Designing a nanobody against a bacterial Aha1-like domain

The starting design was a nanobody of 117 residues that sat against a helix and its neighboring loops on a bacterial protein containing an Activator of Hsp90 ATPase homologue 1/2-like C-terminal domain. All complexes described here were predicted, and effects on binding were inferred from computed assessments of their interfaces, without any measurement. Residues are numbered sequentially along each chain, not by an antibody scheme.

Target sequence: MSELHLSQNLHSKTGMLIRKPIEFVFEALVNPALTTQFWFTASSGWLEQGKTVTWEWAMYDVAVEVTPLVVQPPSQLVIEWPGYAGLAQVTWSLQALPNQTTYVEVAESGFTGTAEAIQQQLVDSTEGFCLVLAGLKAWLEHGIALNLVADRFPAGYHAAHEERK

Starting nanobody sequence: QVQLQESGGGLVQPGGSLRLSCAASGSISSSFILGWYRQAPGKQRELVAAIYSNGMTNYADSVKGRFTISRDNAKNTVYLQMNSLKPEDTAVYYCTALDVRHFSAYWGQGTQVTVSS

Structure prediction before any mutation:
Amino acid sequence: MSELHLSQNLHSKTGMLIRKPIEFVFEALVNPALTTQFWFTASSGWLEQGKTVTWEWAMYDVAVEVTPLVVQPPSQLVIEWPGYAGLAQVTWSLQALPNQTTYVEVAESGFTGTAEAIQQQLVDSTEGFCLVLAGLKAWLEHGIALNLVADRFPAGYHAAHEERK
Amino acid sequence: QVQLQESGGGLVQPGGSLRLSCAASGSISSSFILGWYRQAPGKQRELVAAIYSNGMTNYADSVKGRFTISRDNAKNTVYLQMNSLKPEDTAVYYCTALDVRHFSAYWGQGTQVTVSS
């Protein structure tokens, strides 16, 4: 009996207008001098197609291996990183709009498990990328680091997430 | 502050070549994104080519294979070599420099390129 591949057809997706030129927005996603201001805290290097890097979230004591599968300036970046039970893909799609602005879409796929587990992964992914996009907008448009990723689960917060591990 | 000055535009026949130059005054570092935009009458300004701070380049589909962007850090200059020119390449071409560390964009005044038989 063939395995049901819901993860291939299901993905989180969210988007944001960023009021900056597309080449600037693209560089912010691939240049860790910029990306560390709104997403992760450290990287072993720029994103280059086929070259695995290590990303760290120091506030969560997490480090993961990330492999860019597609680096196509100015409009597409696809990375592969650890998902819930295997590898997941994150696709960034950028579209230039009038007046030197950019619409950014981010989508994640590769969710696995029971229907309930997949639903939770979709919710978590969408929430996380909404925070990342808001931080990107604040950083590129105003030069302000909002710390949204860190402040979602700050030290000393004791809610249901403790049972999640 | 950075000021950008384009040169090298003009009238050329279809199939011809032009090389645009953009000289920068003021500080430009390798961390800037350098580029060329163009605007035809009645059209939106569009990105033609860019050099990112790590040296990556990109080109609009309509010019890929015909145009080449390059930079000369010693001369503080960016170039656009335009080959196999077509009438649809007619536009004002603008040099850009984007300072990713200070969130600033600098533009040249533009240079006219006209491709006409």

The target helix bearing Glu23 and Glu27 lay at the center of the site. The nanobody surrounded Glu23 with Ile33 of CDR1, Tyr52 of CDR2, Leu98 of CDR3 and the framework residues Tyr37 and Leu47, while its Ser53 hydrogen-bonded to Glu27. On one side, CDR2 reached the target's Trp46, Pro73 and Pro74. On the other, Val100 and Phe103 of CDR3 covered a nonpolar patch that included the target's Phe24, Leu34 and Trp139. The framework also touched the target's Pro98 and Gln100. This design was the first baseline, and each later design was made from, and compared with, the best one up to that point.

The first design carried S53G in CDR2, and predicted binding was greatly reduced. Ser53 had hydrogen-bonded to the target's Glu27 through both its backbone and its side chain. Glycine has no hydroxyl and makes a loop more flexible, and either effect may explain why no reliable complex was predicted.

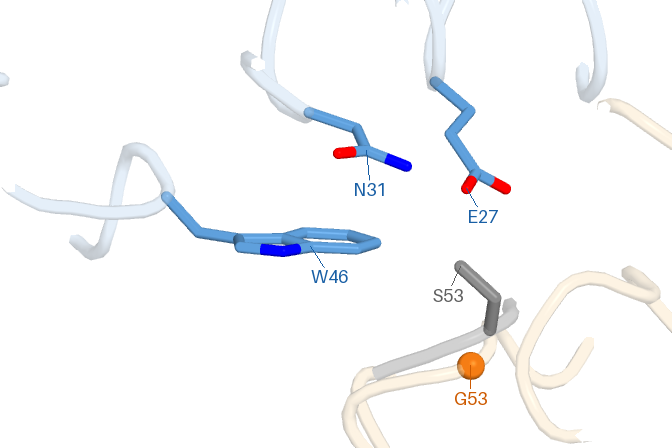
S53G is shown near the target's Glu27, Asn31 and Trp46, with the old side chain in gray, the new residue in orange and target residues in blue. Throughout, dashed lines are the polar contacts of just the one model drawn; the discussion ignores those that don't recur across predictions.

The combination of I33L in CDR1 and Y52R in CDR2 scored far below the baseline. Ile33 had rested against the target's Glu23 and Glu27, and Tyr52 against Glu23, Phe26 and Pro73. Arginine might seem a natural partner for an acidic helix, but it replaced a flat ring with a flexible, charged chain. The binding mode became uncertain, and the two mutations could not be judged separately.

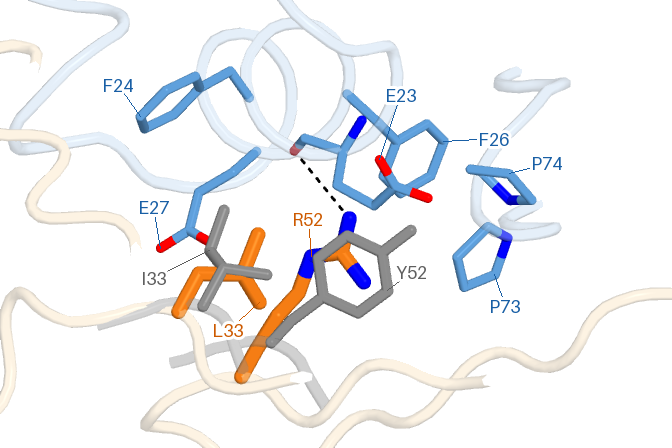
Y52R and I33L are shown with the target's Glu23, Phe24, Phe26, Glu27, Pro73 and Pro74.

S53H was computed to be strongly unfavorable. The nanobody could no longer be placed with confidence, so no new contacts could be assigned. An imidazole ring can form hydrogen bonds, but it was probably too bulky to do so where the serine had met the target's Glu27.

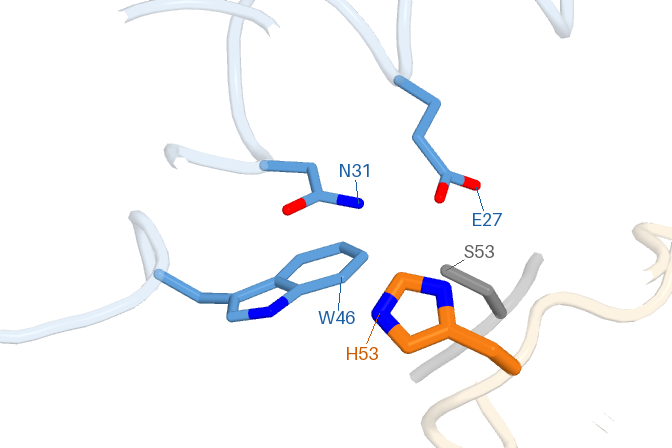
S53H is overlaid on the baseline pose beside the target's Glu27, Asn31 and Trp46.

With N54G in CDR2 and L98Y in CDR3, predicted binding fell sharply. Asn54 had leaned on the target's Trp46, which glycine only grazed. Leu98 had lain against the target's Pro21 and Glu23, whereas tyrosine found no consistent partner. The nanobody's Ile33 and Phe103 both gained contact with the target's Phe24, but this apparently did not make up for the packing lost at the mutated positions.

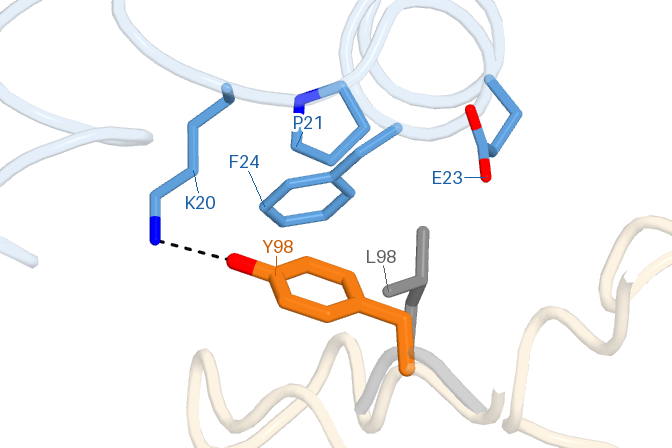
L98Y is shown with the target's Lys20, Pro21, Glu23 and Phe24.

The S53N design scored well below the baseline, by a large margin. Asparagine kept the backbone and side-chain hydrogen bonds to the target's Glu27 and added close contact with Glu27 and Trp46, while the neighboring Tyr52 lost touch with the target's Phe26. These contacts did not clearly account for so large a drop, although the longer side chain may have crowded the loop. Preserving the hydrogen bonds was not enough.

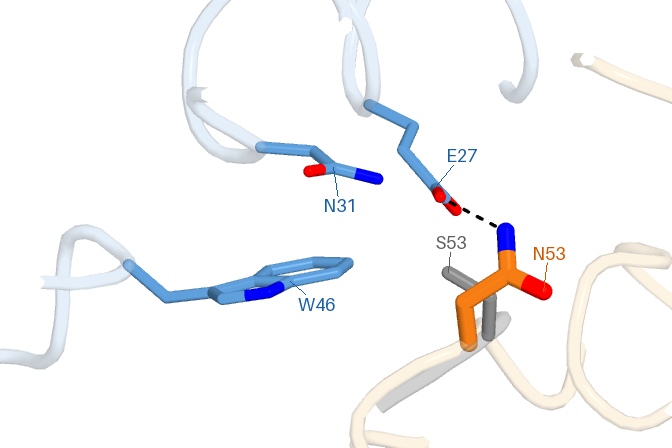
S53N is shown beside the target's Glu27, Asn31 and Trp46.

Introducing I33D and N54D together greatly reduced predicted binding and left no dependable model of the complex. Position 33 had faced the target's Glu23 and Glu27, so an aspartate there would probably have been repelled. The other aspartate put a charge where neutral Asn54 had touched the target's Trp46. Either mutation could have contributed.

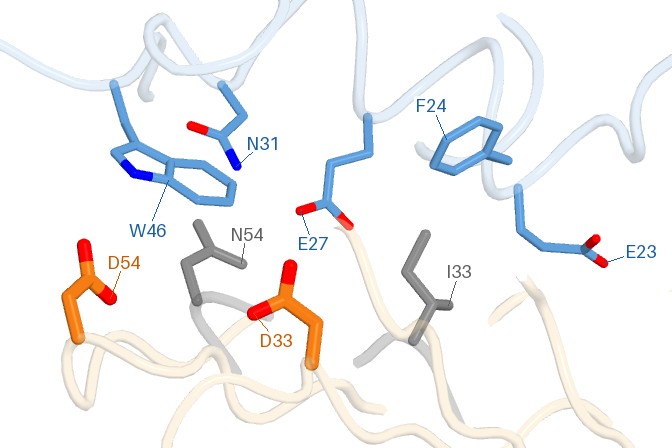
I33D and N54D are shown with the target's Glu23, Phe24, Glu27, Asn31 and Trp46.

N54F on its own was computed to be highly unfavorable. Because Asn54 had touched the target's Trp46, aromatic stacking might have been expected, yet the prediction did not settle on a binding mode. The ring may not have fitted, or the CDR2 turn may have depended on asparagine, which adopts backbone angles that most residues find difficult.

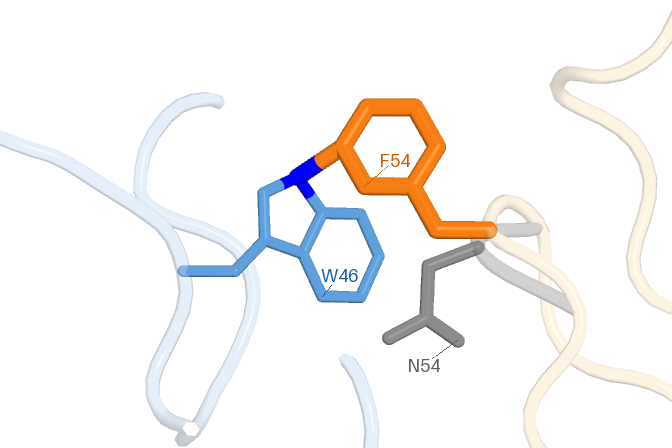
N54F is shown next to the target's Trp46.

A design with I33V and L98A scored far below the baseline. Val33 still reached the target's Glu23 and Glu27, but Ala98 gave up the leucine's contacts with Pro21 and Glu23 and only brushed Phe24. The nanobody shifted, losing the hydrogen bond from its Tyr37 to the target's Gln100 and the contact between its Gln44 and the target's Pro98. Shortening both side chains probably left the center of the interface underfilled.

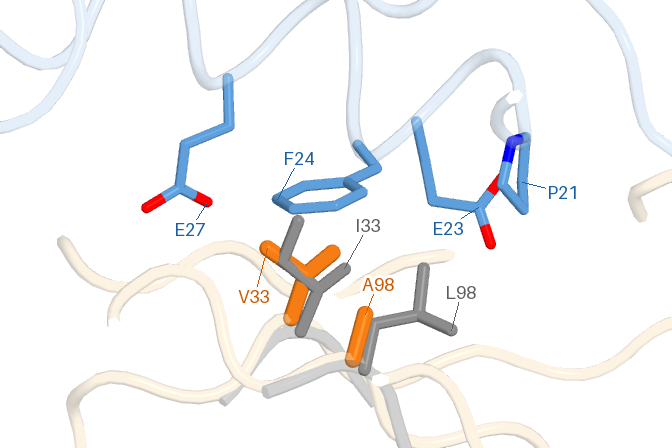
I33V and L98A are shown with the target's Pro21, Glu23, Phe24 and Glu27.

Predicted binding was also greatly reduced by I33P with Y52I, for which no trustworthy complex emerged. Both original residues had helped to enclose the target's Glu23. Proline removes a backbone hydrogen-bond donor and may have distorted the end of CDR1, while isoleucine lacks the broad ring that had extended to the target's Phe26 and Pro73.

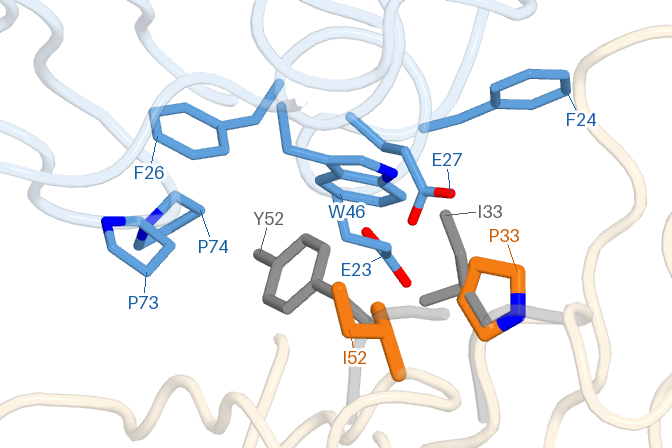
Y52I and I33P are overlaid on the baseline pose among the target's Glu23, Phe24, Phe26, Glu27, Trp46, Pro73 and Pro74.

F103L in CDR3 improved predicted binding. Phe103 had lain against the target's Trp139, Leu140 and Gly143. Leucine kept Trp139 and the backbone hydrogen bond to the target's Lys20, and exchanged the other contacts for Phe24. The nanobody's Ile33 now also reached Phe24, although its Tyr37 lost hold of the target's Gln100. The smaller, more adaptable side chain probably let the nanobody settle more closely around Phe24. This design became the baseline, and Leu103 was carried forward.

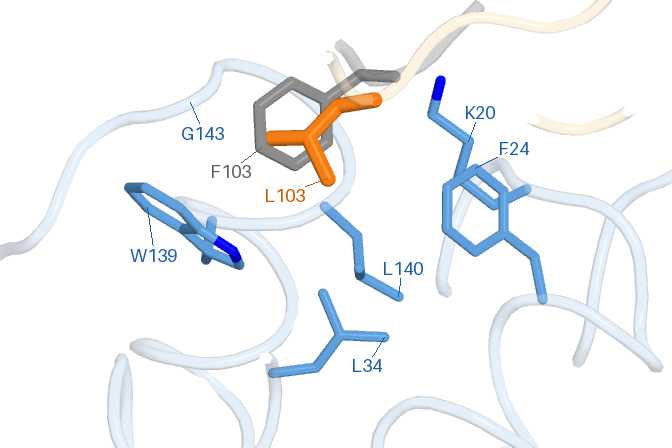
F103L is shown with the target's Lys20, Phe24, Leu34, Trp139, Leu140 and Gly143.

The pair Y52S and S53R was computed to be very unfavorable, and the position of the nanobody became uncertain. Serine removed the ring that had covered the target's Glu23 and Pro73, while arginine put a long side chain where a short one had bonded to Glu27. Any attraction to the glutamates was presumably outweighed by poor fit at one or both positions.

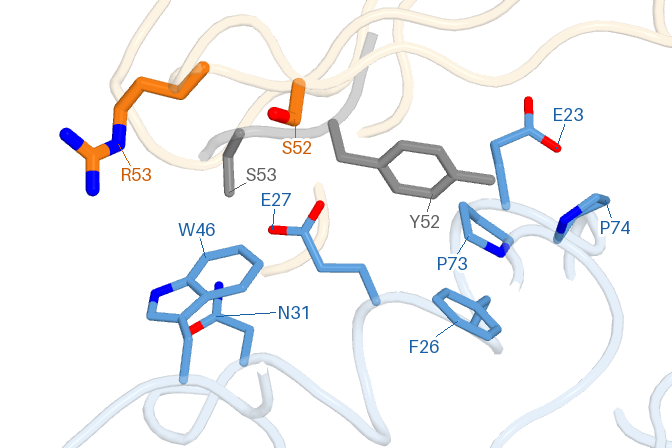
Y52S and S53R are overlaid on the baseline pose near the target's Glu23, Phe26, Glu27, Asn31, Trp46, Pro73 and Pro74.

L98I with V100I left predicted binding essentially unchanged. Ile98 touched the target's Pro21, Glu23 and Phe24, as leucine did in this baseline, and Ile100 kept the valine's contacts with Phe24 and Leu34. The backbone hydrogen bond from Leu103 to the target's Lys20 was lost. The patch appeared to tolerate similar aliphatic side chains, but with no gain the mutations were not kept.

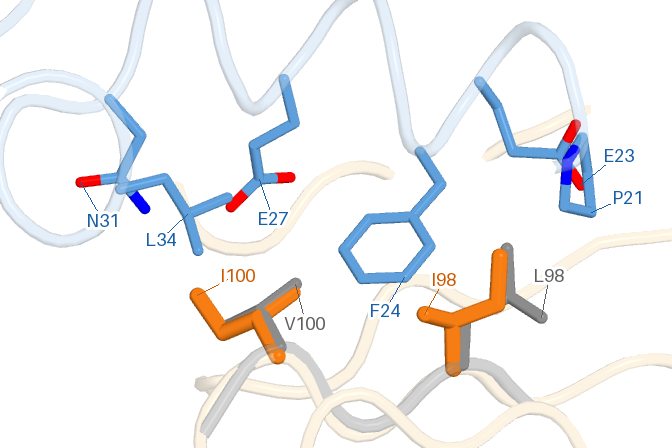
L98I and V100I are shown with the target's Pro21, Glu23, Phe24, Glu27, Asn31 and Leu34.

Combining M56Q in CDR2 with D99V in CDR3 gave a design that scored far below the baseline and had no well-defined binding mode. Met56 had rested on the target's Pro73, a nonpolar surface that may suit glutamine less well. Asp99 had made only marginal contact with the target's Phe24, so any cost there may have come through the shape of CDR3.

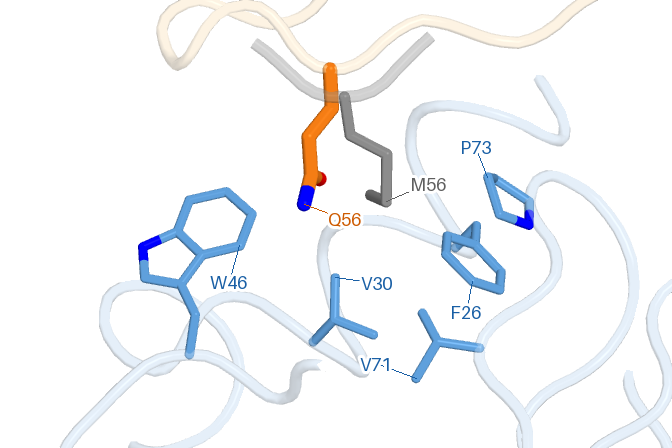
M56Q is overlaid on the baseline pose near the target's Phe26, Val30, Trp46, Val71 and Pro73.

When I33V was paired with N54I, predicted binding dropped steeply. Valine kept the contacts with the target's Glu23 and Glu27 but no longer reached Phe24, and the nanobody's Leu98 came away from the target's Pro21. Ile54 stayed on the target's Trp46 and also touched Glu48. Looser central packing, strain from a branched residue in the CDR2 turn, or both may have been responsible.

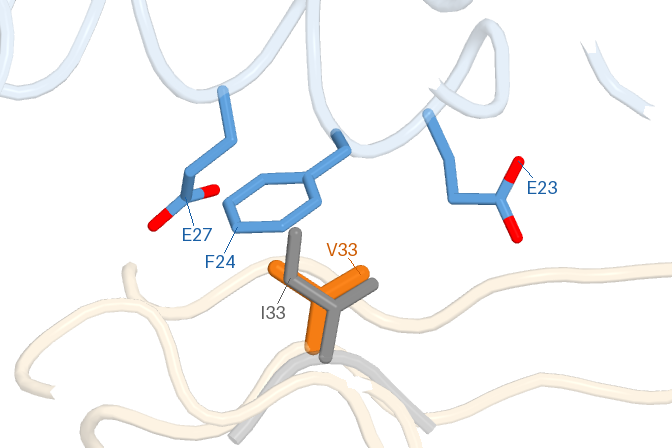
I33V is shown with the target's Glu23, Phe24 and Glu27.

N58I in CDR2 was computed to be strongly unfavorable. Isoleucine kept the asparagine's contacts with the target's Pro73 and Pro74 and added Glu23. Elsewhere, Tyr52 gained a hydrogen bond to the backbone of the target's Glu23 and a contact with Glu27, and Leu103 reached the target's Leu140. However, Ile33, Leu47 and Tyr52 lost the target's Phe24, Pro74 and Phe26, respectively. This mixture of gains and losses offered no clear explanation for the size of the decline.

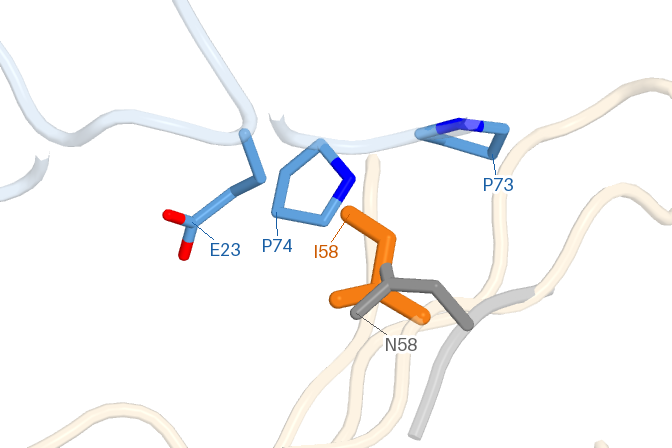
N58I is shown with the target's Glu23, Pro73 and Pro74.

With S104Y in CDR3, predicted binding was about the same. Serine and tyrosine alike scarcely reached the target's Phe24, which suggested that the added ring lay outside the interface. The baseline was retained.

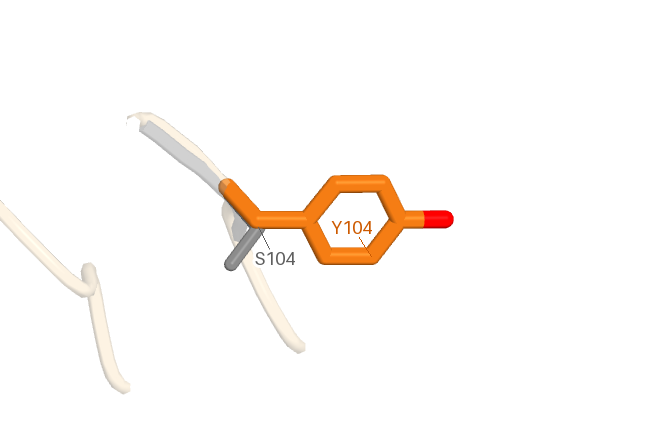
S104Y is shown with no target residue near enough to be drawn.

The design with S53T in CDR2 and A105D in CDR3 scored above the baseline. Threonine preserved both kinds of hydrogen bond to the target's Glu27 and fitted more closely against it, probably because it adds a methyl group while keeping the hydroxyl near the backbone. Ala105 had lacked a stable partner, whereas Asp105 lay against the target's Lys20 and formed a salt bridge with it. Both changes were chemically plausible gains, but neither was tested alone. They were carried forward together in the new baseline.

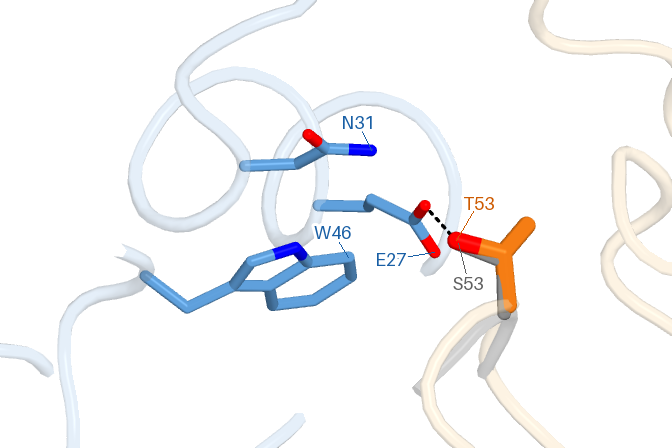
S53T is shown beside the target's Glu27, Asn31 and Trp46.

Y52L with V100N reduced predicted binding. Leu52 touched the target's Phe26 instead of Glu23 and Pro73. Asn100 stayed against the target's Phe24 and Leu34 and added a hydrogen bond to Glu27, but it brought a polar amide into a nonpolar patch. Thr53 and Met56 gained contacts with the target's Trp46 and Val71, respectively, while Asp105 lay less closely against Lys20. The new contacts apparently did not repay the loss of the tyrosine ring, the burial of the amide, or both.

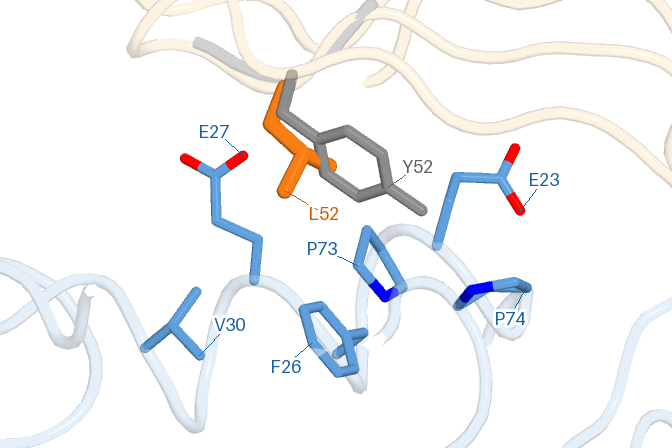
Y52L is shown with the target's Glu23, Phe26, Glu27, Val30, Pro73 and Pro74.

The best design overall therefore carried S53T, F103L and A105D. It scored far above the starting nanobody, and its interface was predicted with confidence.

Final nanobody sequence: QVQLQESGGGLVQPGGSLRLSCAASGSISSSFILGWYRQAPGKQRELVAAIYTNGMTNYADSVKGRFTISRDNAKNTVYLQMNSLKPEDTAVYYCTALDVRHLSDYWGQGTQVTVSS

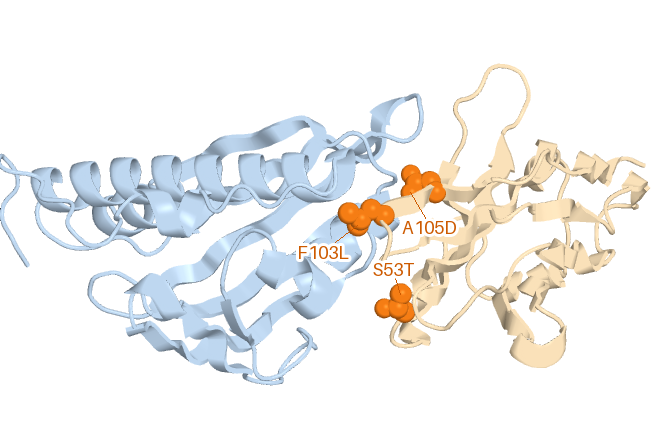
The whole final complex is shown with the target in pale blue, the nanobody in pale orange and the side chains that differ from the start as orange spheres.

Taken together, the predictions favored a binder that enclosed the target's Glu23 with uncharged residues: Ile33, Tyr52, Leu47, Leu98 and a hydrogen-bonding Tyr37. The target's Glu27 was best met by a short hydroxyl-bearing side chain at position 53, serine or threonine. The patch around the target's Phe24, Leu34 and Trp139 suited medium-sized aliphatic residues at positions 98, 100 and 103, with leucine preferred to phenylalanine at 103. The target's Lys20 offered a backbone hydrogen bond to position 103 and a salt bridge to an aspartate at 105.

The predictions argued against glycine or longer side chains at position 53, phenylalanine at 54 and isoleucine at 58. They also favored keeping Ile33, Tyr52, Asn54 and Met56 and avoiding alanine or tyrosine at 98, although this evidence came mostly from paired mutations. No design that placed a new charge at position 33, 52, 53 or 54 fared well, even when that charge was opposite to the nearby glutamates. Close fit around the central helix appeared to matter more than added bulk or extra contacts.